The surface this nanobody covers on its target, a tail assembly chaperone, is mostly helical. Leucines mingle there with glutamines and asparagines, offering both greasy patches and hydrogen-bonding partners, and several aspartates give one stretch a negative charge.

The target's sequence is: MAYQIKLNIKGETCVFTRNGEPTLRDTTNALKVQQQQLRMLNRKDGPSNDDYDENEKNLAKFAVDFWKNQFTTDDVVDGSSISLKSLDSINDAIGDSLSDGEEDKKDTAKKSPKRTSKKPLATLTTSTKQGSLKATD

The starting nanobody is: EVQLVESGGGLVQAGGSLRLFCAASGFRVRNHNIAWLRQAPGKRREWVALIALLDIAFYAKSVKDRFTISRDNAKNTVSLQMNSLKPEDTAIYFCAKEDILRLGEYDSWGQGTQVTVSS

Structure prediction before any mutation:
Amino acid sequence: MAYQIKLNIKGETCVFTRNGEPTLRDTTNALKVQQQQLRMLNRKDGPSNDDYDENEKNLAKFAVDFWKNQFTTDDVVDGSSISLKSLDSINDAIGDSLSDGEEDKKDTAKKSPKRTSKKPLATLTTSTKQGSLKATD
Amino acid sequence: EVQLVESGGGLVQAGGSLRLFCAASGFRVRNHNIAWLRQAPGKRREWVALIALLDIAFYAKSVKDRFTISRDNAKNTVSLQMNSLKPEDTAIYFCAKEDILRLGEYDSWGQGTQVTVSS
Repeated sequence: MAYQIKLNIKGETCVFTRNGEPTLRDTTNALKVQQQQLRMLNRKDGPSNDDYDENEKNLAKFAVDFWKNQFTTDDVVDGSSISLKSLDSINDAIGDSLSDGEEDKKDTAKKSPKRTSKKPLATLTTSTKQGSLKATD
Repeated sequence: EVQLVESGGGLVQAGGSLRLFCAASGFRVRNHNIAWLRQAPGKRREWVALIALLDIAFYAKSVKDRFTISRDNAKNTVSLQMNSLKPEDTAIYFCAKEDILRLGEYDSWGQGTQVTVSS
């Protein structure tokens, strides 16, 4: 299993590869990213500027650890772009680190997928305090 | 390359049910936050529901307990089960991929599917 990320570093498109499946360390790091994001989504007055800064930092730190320190957090922050799909690559790594991969292969509804059947207690199923999130436009 | 295609809309009487589907390509729905939004005529687009990683779901107050968002990773689809429909649920419904950095904003959208609830 190989994961690639593209970053623009000093004006050049660089490609970095991580081989191997996610480890327990990657899962722990991915959980930390997700927990901060869930707090952002569950805040009654929406994400703050500090929340966006923290999300950026956590995503960059996850990527550096996942790709084995081949680049720095500044390289991620400054070199990520939509056209390179840099953040999508990080999110794919996070998503794979959170799931054991077996859910997709055995997702026939029969296997009680622990994560898909685990509905949070009421606090995570309600965004009632946010009423409506803005659509972009 | 990223595409989202909504389906399942139609005309239904108040109190009825519909199930919407969002077929995704160019990315894996299991690794992204996917939302349903809607836009009624003459109104702004409003958020309805979102499914996050590990299938943690969030709902707007107006639809909580009536709508259920879910994801089928094998088919790469997200669906919205809508029960106890009301005329005020009439809108074009859009599936959207949430921006990874700017939570609450969306970087990809489908074309929408019309839901009409008659009284």

Residues are numbered sequentially along each chain, not by an antibody scheme. Every structure here is computed rather than measured, as is every verdict on whether a mutation strengthens binding, weakens it or leaves it alone. Each variant is built on the best design so far, the current lead, and compared with it.

The first variant is N33Y+F58L+L103P. The binder's Asn33, in CDR1, only grazes target Leu41. Phe58, in CDR2, rests on target Leu38, Leu41 and Asn42, while Leu103, in CDR3, lies against target Gln37, Met40 and Leu41 and makes a backbone hydrogen bond to Tyr52. The combination is expected to help, and it becomes the current lead. Tyr33 hydrogen-bonds to target Gln34 and Gln37 and presses against both, as well as Leu41. Leu58 keeps only Leu41, and Pro103 retains the old packing without the Tyr52 bond. The tyrosine looks the likeliest contributor, but the pose shifts and the three mutations cannot be credited separately.

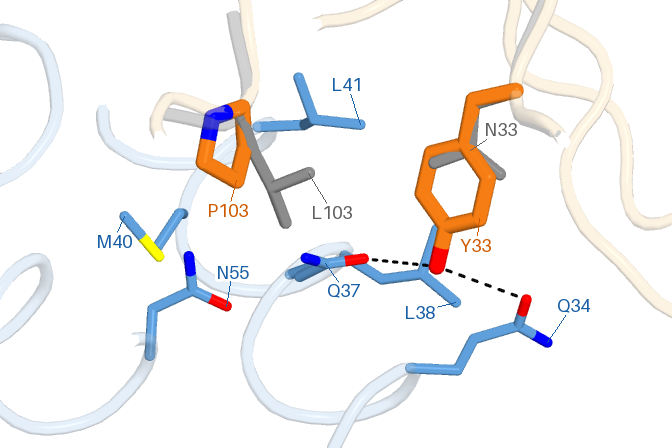
L103P and N33Y near target Gln34, Gln37, Met40 and Leu41, with the old binder laid onto the new pose, old side chains in gray, new ones in orange and target residues in blue. In every panel, a dashed line is a polar contact in that particular model; only those that persist from model to model count as bonds in the text.

A57P changes a CDR2 alanine that has no lasting contact with the target. It scores level with the current lead, which stays in place. The proline makes no stable contact either, and a new salt bridge from binder Arg28 to target Glu103 brings no evident benefit.

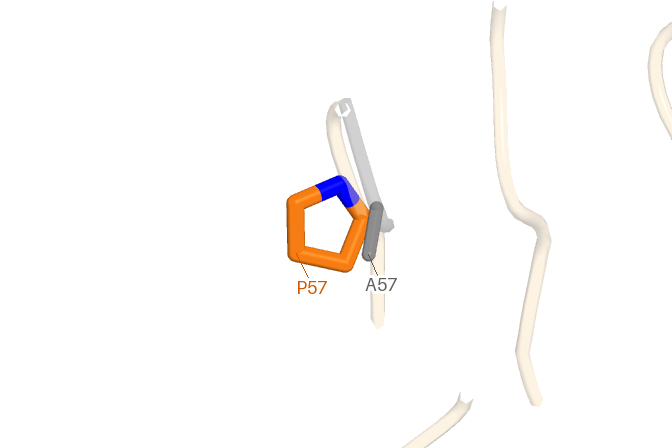
A57P, with no target residue near enough to draw.

In A52L+I100L, the CDR2 alanine being replaced just brushes target Gln34 and Leu38. Ile100, in CDR3, nestles against target Leu59, Leu87 and Asn91, with backbone hydrogen bonds to Gln37 and Asn55. This variant is a far poorer predicted binder. Leu52 meets target Gln34 and Leu100 keeps the isoleucine's partners, but binder Tyr33 comes off target Leu41. Extra bulk at position 52 may nudge the tyrosine aside, though either mutation could be responsible.

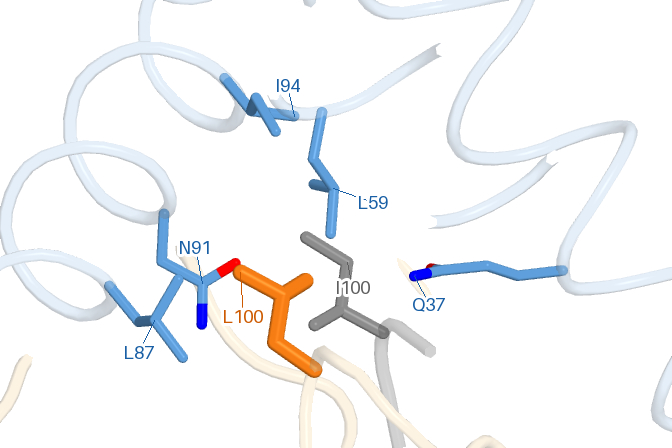
I100L among target Gln37, Leu59, Leu87 and Asn91.

G104W puts the largest side chain on a CDR3 glycine that scarcely reaches target Leu41. It is expected to hurt badly. The tryptophan spreads over target Met40, Leu41, Pro47 and Tyr52, yet CDR1 loses contacts, including the bond from Tyr33 to target Gln34. Making room for the ring probably moves the binder out of a better fit, or the loop may need glycine's flexibility.

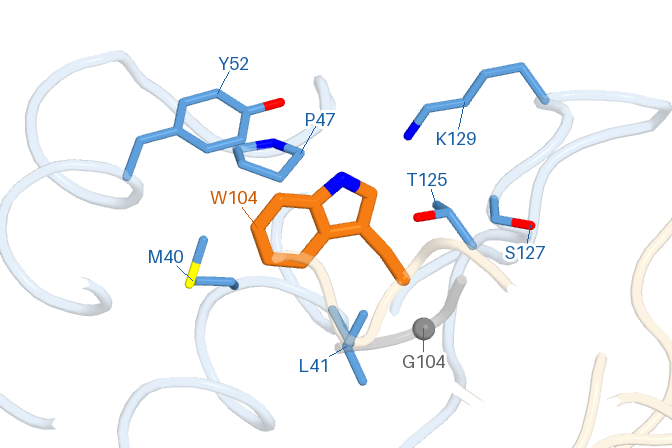
G104W beside target Met40, Leu41, Pro47 and Tyr52.

L58F+I100L+P103L restores two starting residues and again replaces the isoleucine that sits by target Leu59, Leu87 and Asn91. Beforehand, Leu58 touches target Leu41, and Pro103 touches target Gln37, Met40 and Leu41. The variant scores below the current lead. Phe58 regains target Leu38, but Leu100 loses Leu87 and the Gln37 bond, and Leu103 misses Met40. Binder Tyr33 also parts from target Gln34, so the scattered losses seem to outweigh the gains.

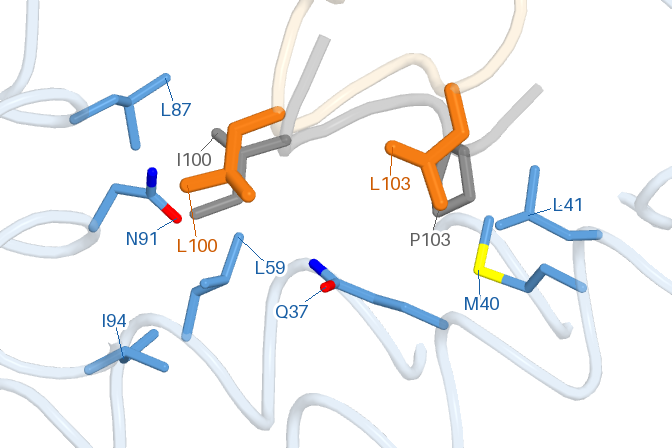
I100L and P103L with target Gln37, Met40, Leu41, Leu59 and Leu87.

L53E+Y59W+E105H spans two loops. In CDR2, Leu53 leans on target Gln34 and Leu98, with a backbone bond to the former, and Tyr59 has no consistent partner. In CDR3, Glu105 skims target Tyr52. Together the mutations score far below the current lead. Glu53 keeps Leu98 and the backbone bond and adds a hydrogen bond to Gln34, while Trp59 and His105 reach target Pro120 and Ser132, respectively. Binder Tyr33 loses its hold on Gln34. The glutamate may compete for that glutamine, and a charge beside a leucine may be costly, but its effect is not isolated.

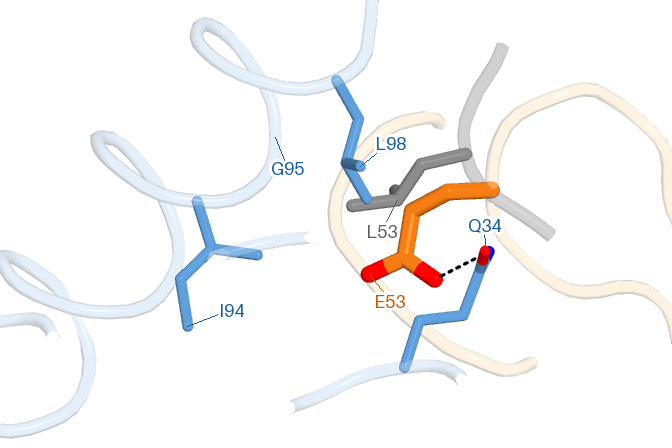
L53E near target Gln34, Ile94, Gly95 and Leu98.

Next comes I100L alone, at the site bordered by target Leu59, Leu87 and Asn91. The result is a poorer predicted binder. Leucine keeps all the same partners, so the contacts do not explain the drop; perhaps isoleucine, which branches closer to the backbone, fits more snugly. The larger fall with A52L+I100L now suggests that A52L adds harm of its own.

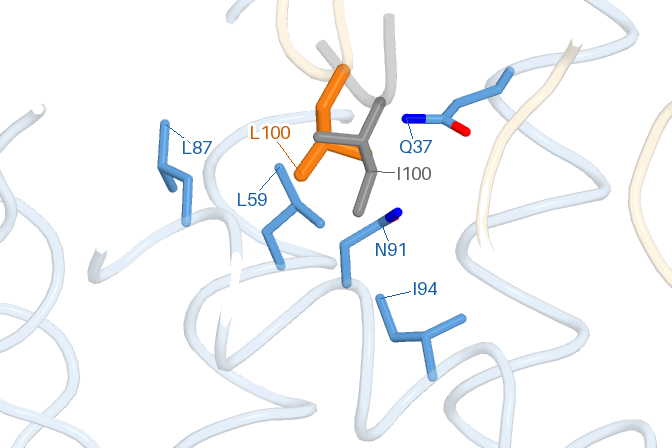
I100L with target Leu59, Leu87, Asn91 and Ile94.

N31Y enlarges a CDR1 asparagine that touches target Asn91 and Asp92 and hydrogen-bonds to the latter. This mutation is expected to hurt. Tyr31 makes a backbone bond to target Asn91, lies along Gly95 and Asp96, and hydrogen-bonds to Asp96. However, the Asp92 contact disappears, and binder Tyr33 loses its Gln34 bond and Leu41 packing. The ring apparently finds its partners at the expense of the rest of the loop.

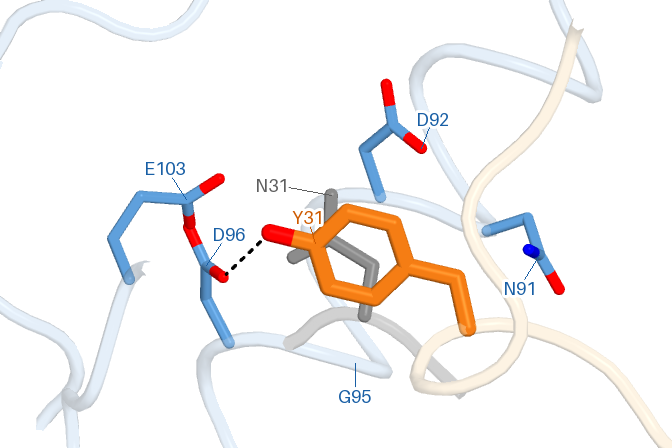
N31Y beside target Asn91, Asp92, Gly95 and Asp96.

R102L+P103G alters neighbours in CDR3: Arg102, which rests against target Tyr52, and Pro103, which covers target Gln37, Met40 and Leu41. It scores far below the current lead. No reliable bound arrangement emerges, so there are no new contacts to interpret. Trading rigid proline for flexible glycine could loosen the loop, although losing the arginine may matter too.

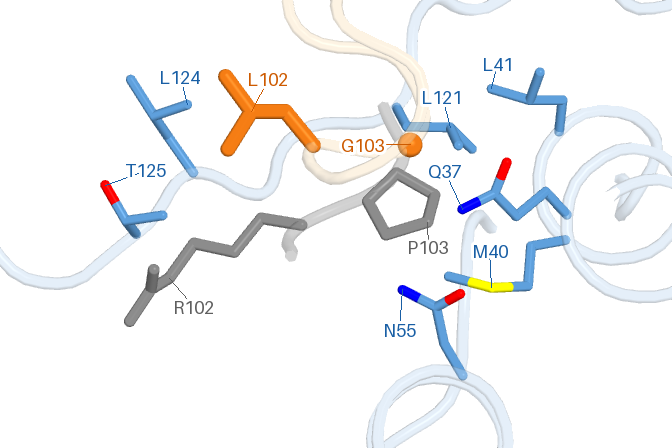
R102L and P103G with target Gln37, Met40, Leu41 and Asn55.

Y33V replaces the CDR1 tyrosine that bonds to target Gln34 and Gln37 and lies against Leu41. Predicted binding is much poorer. Valine finds no lasting contact, and binder Leu53 stops packing against Gln34. This single mutation shows the tyrosine's value, which probably comes from a ring long enough to reach the helix and a hydroxyl that can bond with its glutamines.

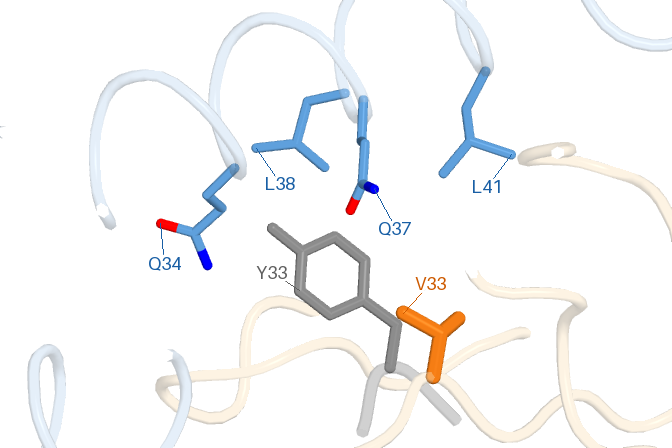
Y33V facing target Gln34, Gln37, Leu38 and Leu41.

I100H brings a polar ring to the CDR3 position where isoleucine contacts target Leu59, Leu87 and Asn91. It scores below the current lead. Histidine hydrogen-bonds to Asn91 but gives up both leucines and the backbone bond to target Asn55. The polar contact seems a poor exchange for hydrophobic packing.

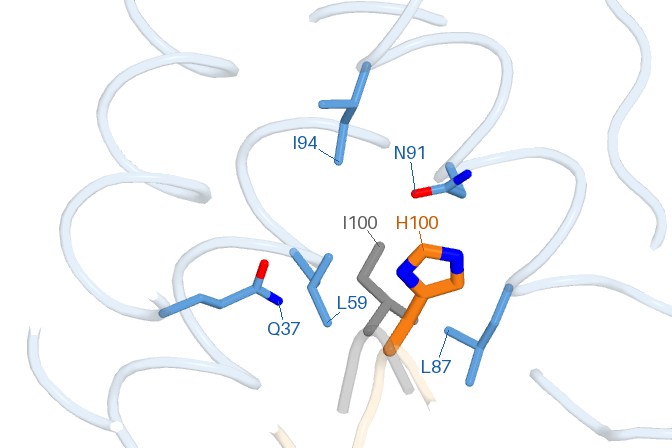
I100H among target Gln37, Leu59, Leu87 and Asn91.

D55W+A57Q+I100T changes that same isoleucine along with two CDR2 residues that have no regular target partner. The set is expected to hurt considerably. Trp55 and Gln57 remain unengaged. Thr100 keeps its backbone bonds and target Leu59 and hydrogen-bonds to Asn91, but loses Leu87, while binder His32 lets go of Asn91. A smaller, more polar residue plausibly underfills the site, though the CDR2 mutations may share the blame.

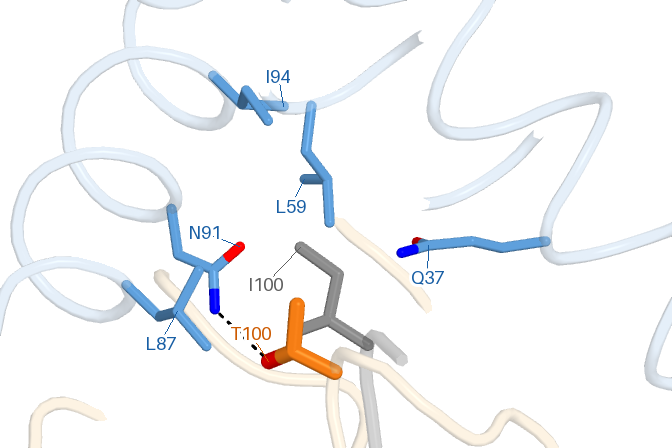
I100T with target Gln37, Leu59, Leu87 and Asn91.

L54M+A57P pairs two CDR2 mutations, one at a leucine touching target Leu98 and one at the alanine with no steady partner. This is a better predicted binder, and both are carried forward in the current lead. Met54 still touches Leu98 and Pro57 still lacks a partner, so the contacts offer no clear explanation. Since A57P alone is neutral, the gain likely comes from methionine, whose flexible chain may settle better against the leucine, or from the pairing.

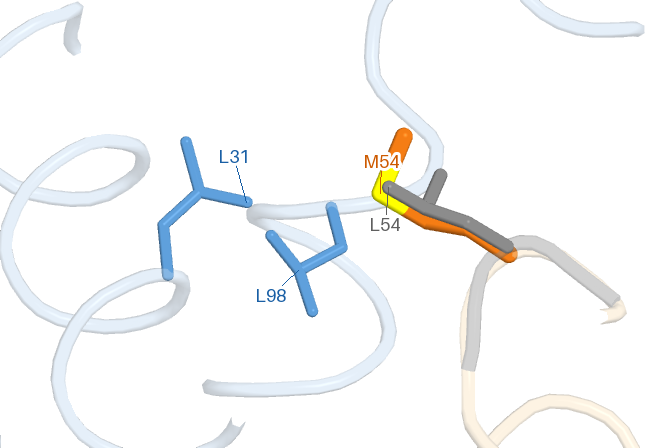
L54M near target Leu31 and Leu98, with the old binder laid onto the new pose.

H32R swaps a CDR1 histidine that sits against target Asn91. It scores above the current lead and takes its place. Arg32 preserves that contact and adds salt bridges to target Asp88 and Asp92, while binder Asn31 picks up a hydrogen bond to target Asp96. Asp88 and Asp92 lie about a helical turn apart, and a long, positive side chain appears well suited to spanning them.

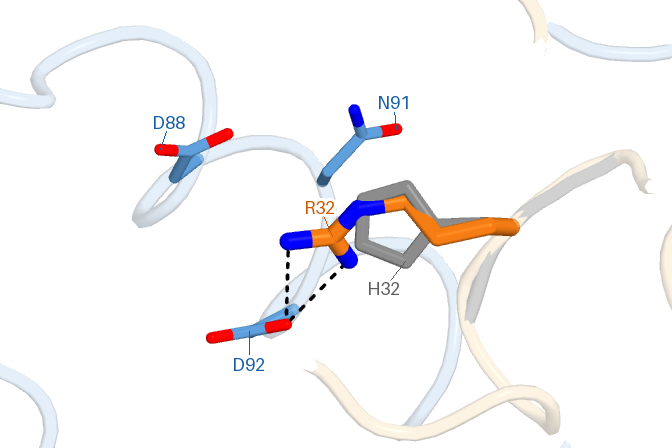
H32R beside target Asp88, Asn91 and Asp92, with the old binder laid onto the new pose.

R32Y+Y33D replaces both that salt-bridging arginine and the tyrosine that holds target Gln34, Gln37 and Leu41. The pair is expected to hurt severely. Tyr32 touches target Asn91 and hydrogen-bonds to Asp88 but cannot form salt bridges, and Asp33 merely brushes Leu41. The likely cost is a weaker grip on two helices at once.

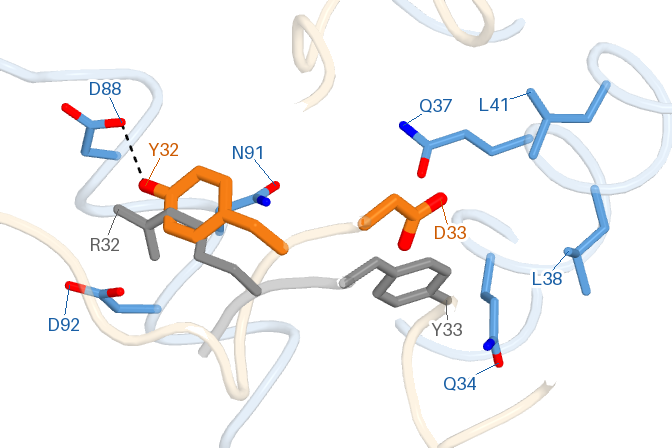
R32Y and Y33D with target Gln34, Gln37, Leu41, Asp88 and Asp92.

N31Y+Y33Q changes the same Tyr33 together with Asn31, which now rests on target Asp92 and Gly95 and bonds to Asp96. The variant scores far below the current lead. Tyr31 keeps those partners and adds bonds to target Asn91 and Asp104, but Gln33 hardly reaches Gln37 and Leu41, and binder Arg28 loses its salt bridge to Asp96. Being able to hydrogen-bond is apparently not enough at position 33 without the ring's size and shape.

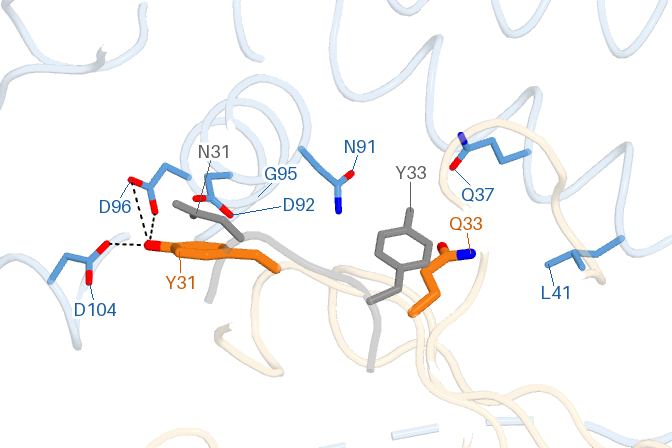
N31Y and Y33Q near target Gln37, Leu41, Asn91, Asp96 and Asp104.

R32Y+Y33N+M54L removes the arginine bridging target Asp88 and Asp92, and returns to the starting residues at position 33, facing the target glutamines, and position 54, on target Leu98. It is a much poorer predicted binder. Tyr32 again offers Asp88 a hydrogen bond in place of the salt bridges, Asn33 only grazes target Leu41, and Leu54 keeps Leu98. The CDR1 losses are the most plausible cause, though the three mutations are not separated.

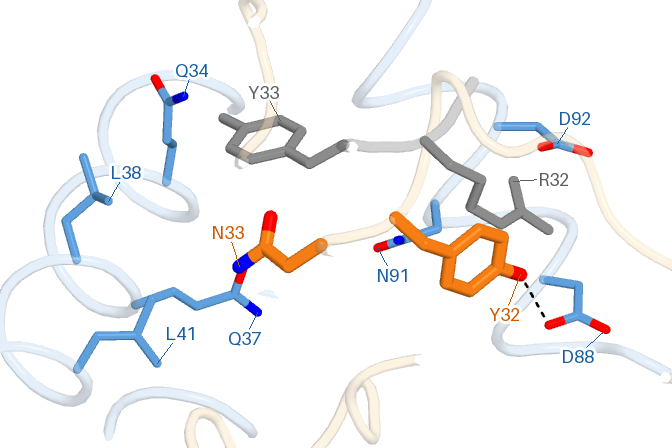
R32Y and Y33N with target Gln34, Gln37, Leu41, Asp88 and Asp92.

The best design overall carries H32R+N33Y+L54M+A57P+F58L+L103P. It is a far better predicted binder than the starting nanobody, and its interface is modelled with confidence.

Its sequence is: EVQLVESGGGLVQAGGSLRLFCAASGFRVRNRYIAWLRQAPGKRREWVALIALMDIPLYAKSVKDRFTISRDNAKNTVSLQMNSLKPEDTAIYFCAKEDILRPGEYDSWGQGTQVTVSS

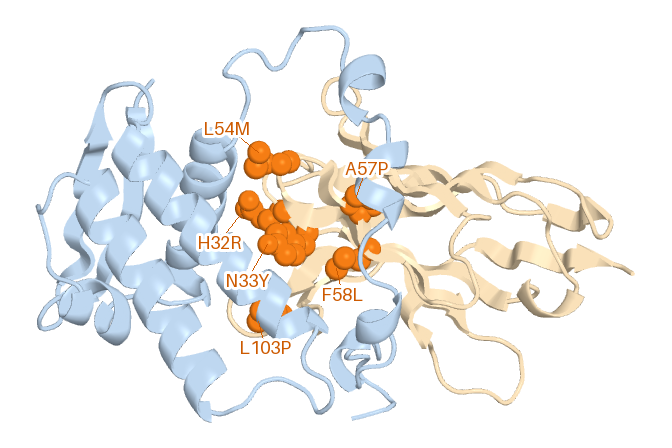
The whole final complex, with the target in pale blue, the binder in pale orange and side chains that differ from the start as orange spheres.

For this target, the predictions favor a binder anchored through CDR1, with tyrosine at position 33 to engage target Gln34, Gln37 and Leu41, and arginine at 32 to pair with target Asp88 and Asp92. Binder Arg28 and a compact Asn31 attend to target Asp96. In CDR3, they favor isoleucine at 100 against target Leu59 and Leu87, backbone bonds from that loop to target Gln37 and Asn55, and an intact run of Arg102, Pro103 and Gly104. In CDR2, hydrophobic Leu53 and Met54 cover target Leu98, while Leu50 meets target Leu41.

The predictions disfavor smaller residues at binder position 33, leucine or histidine at 100, and large rings at 31 or 104. On the less direct evidence of combined mutations, they also argue against bulk at 52, a negative charge at 53 and threonine at 100. Extra contacts tend not to pay here when they come with a looser hold by Tyr33.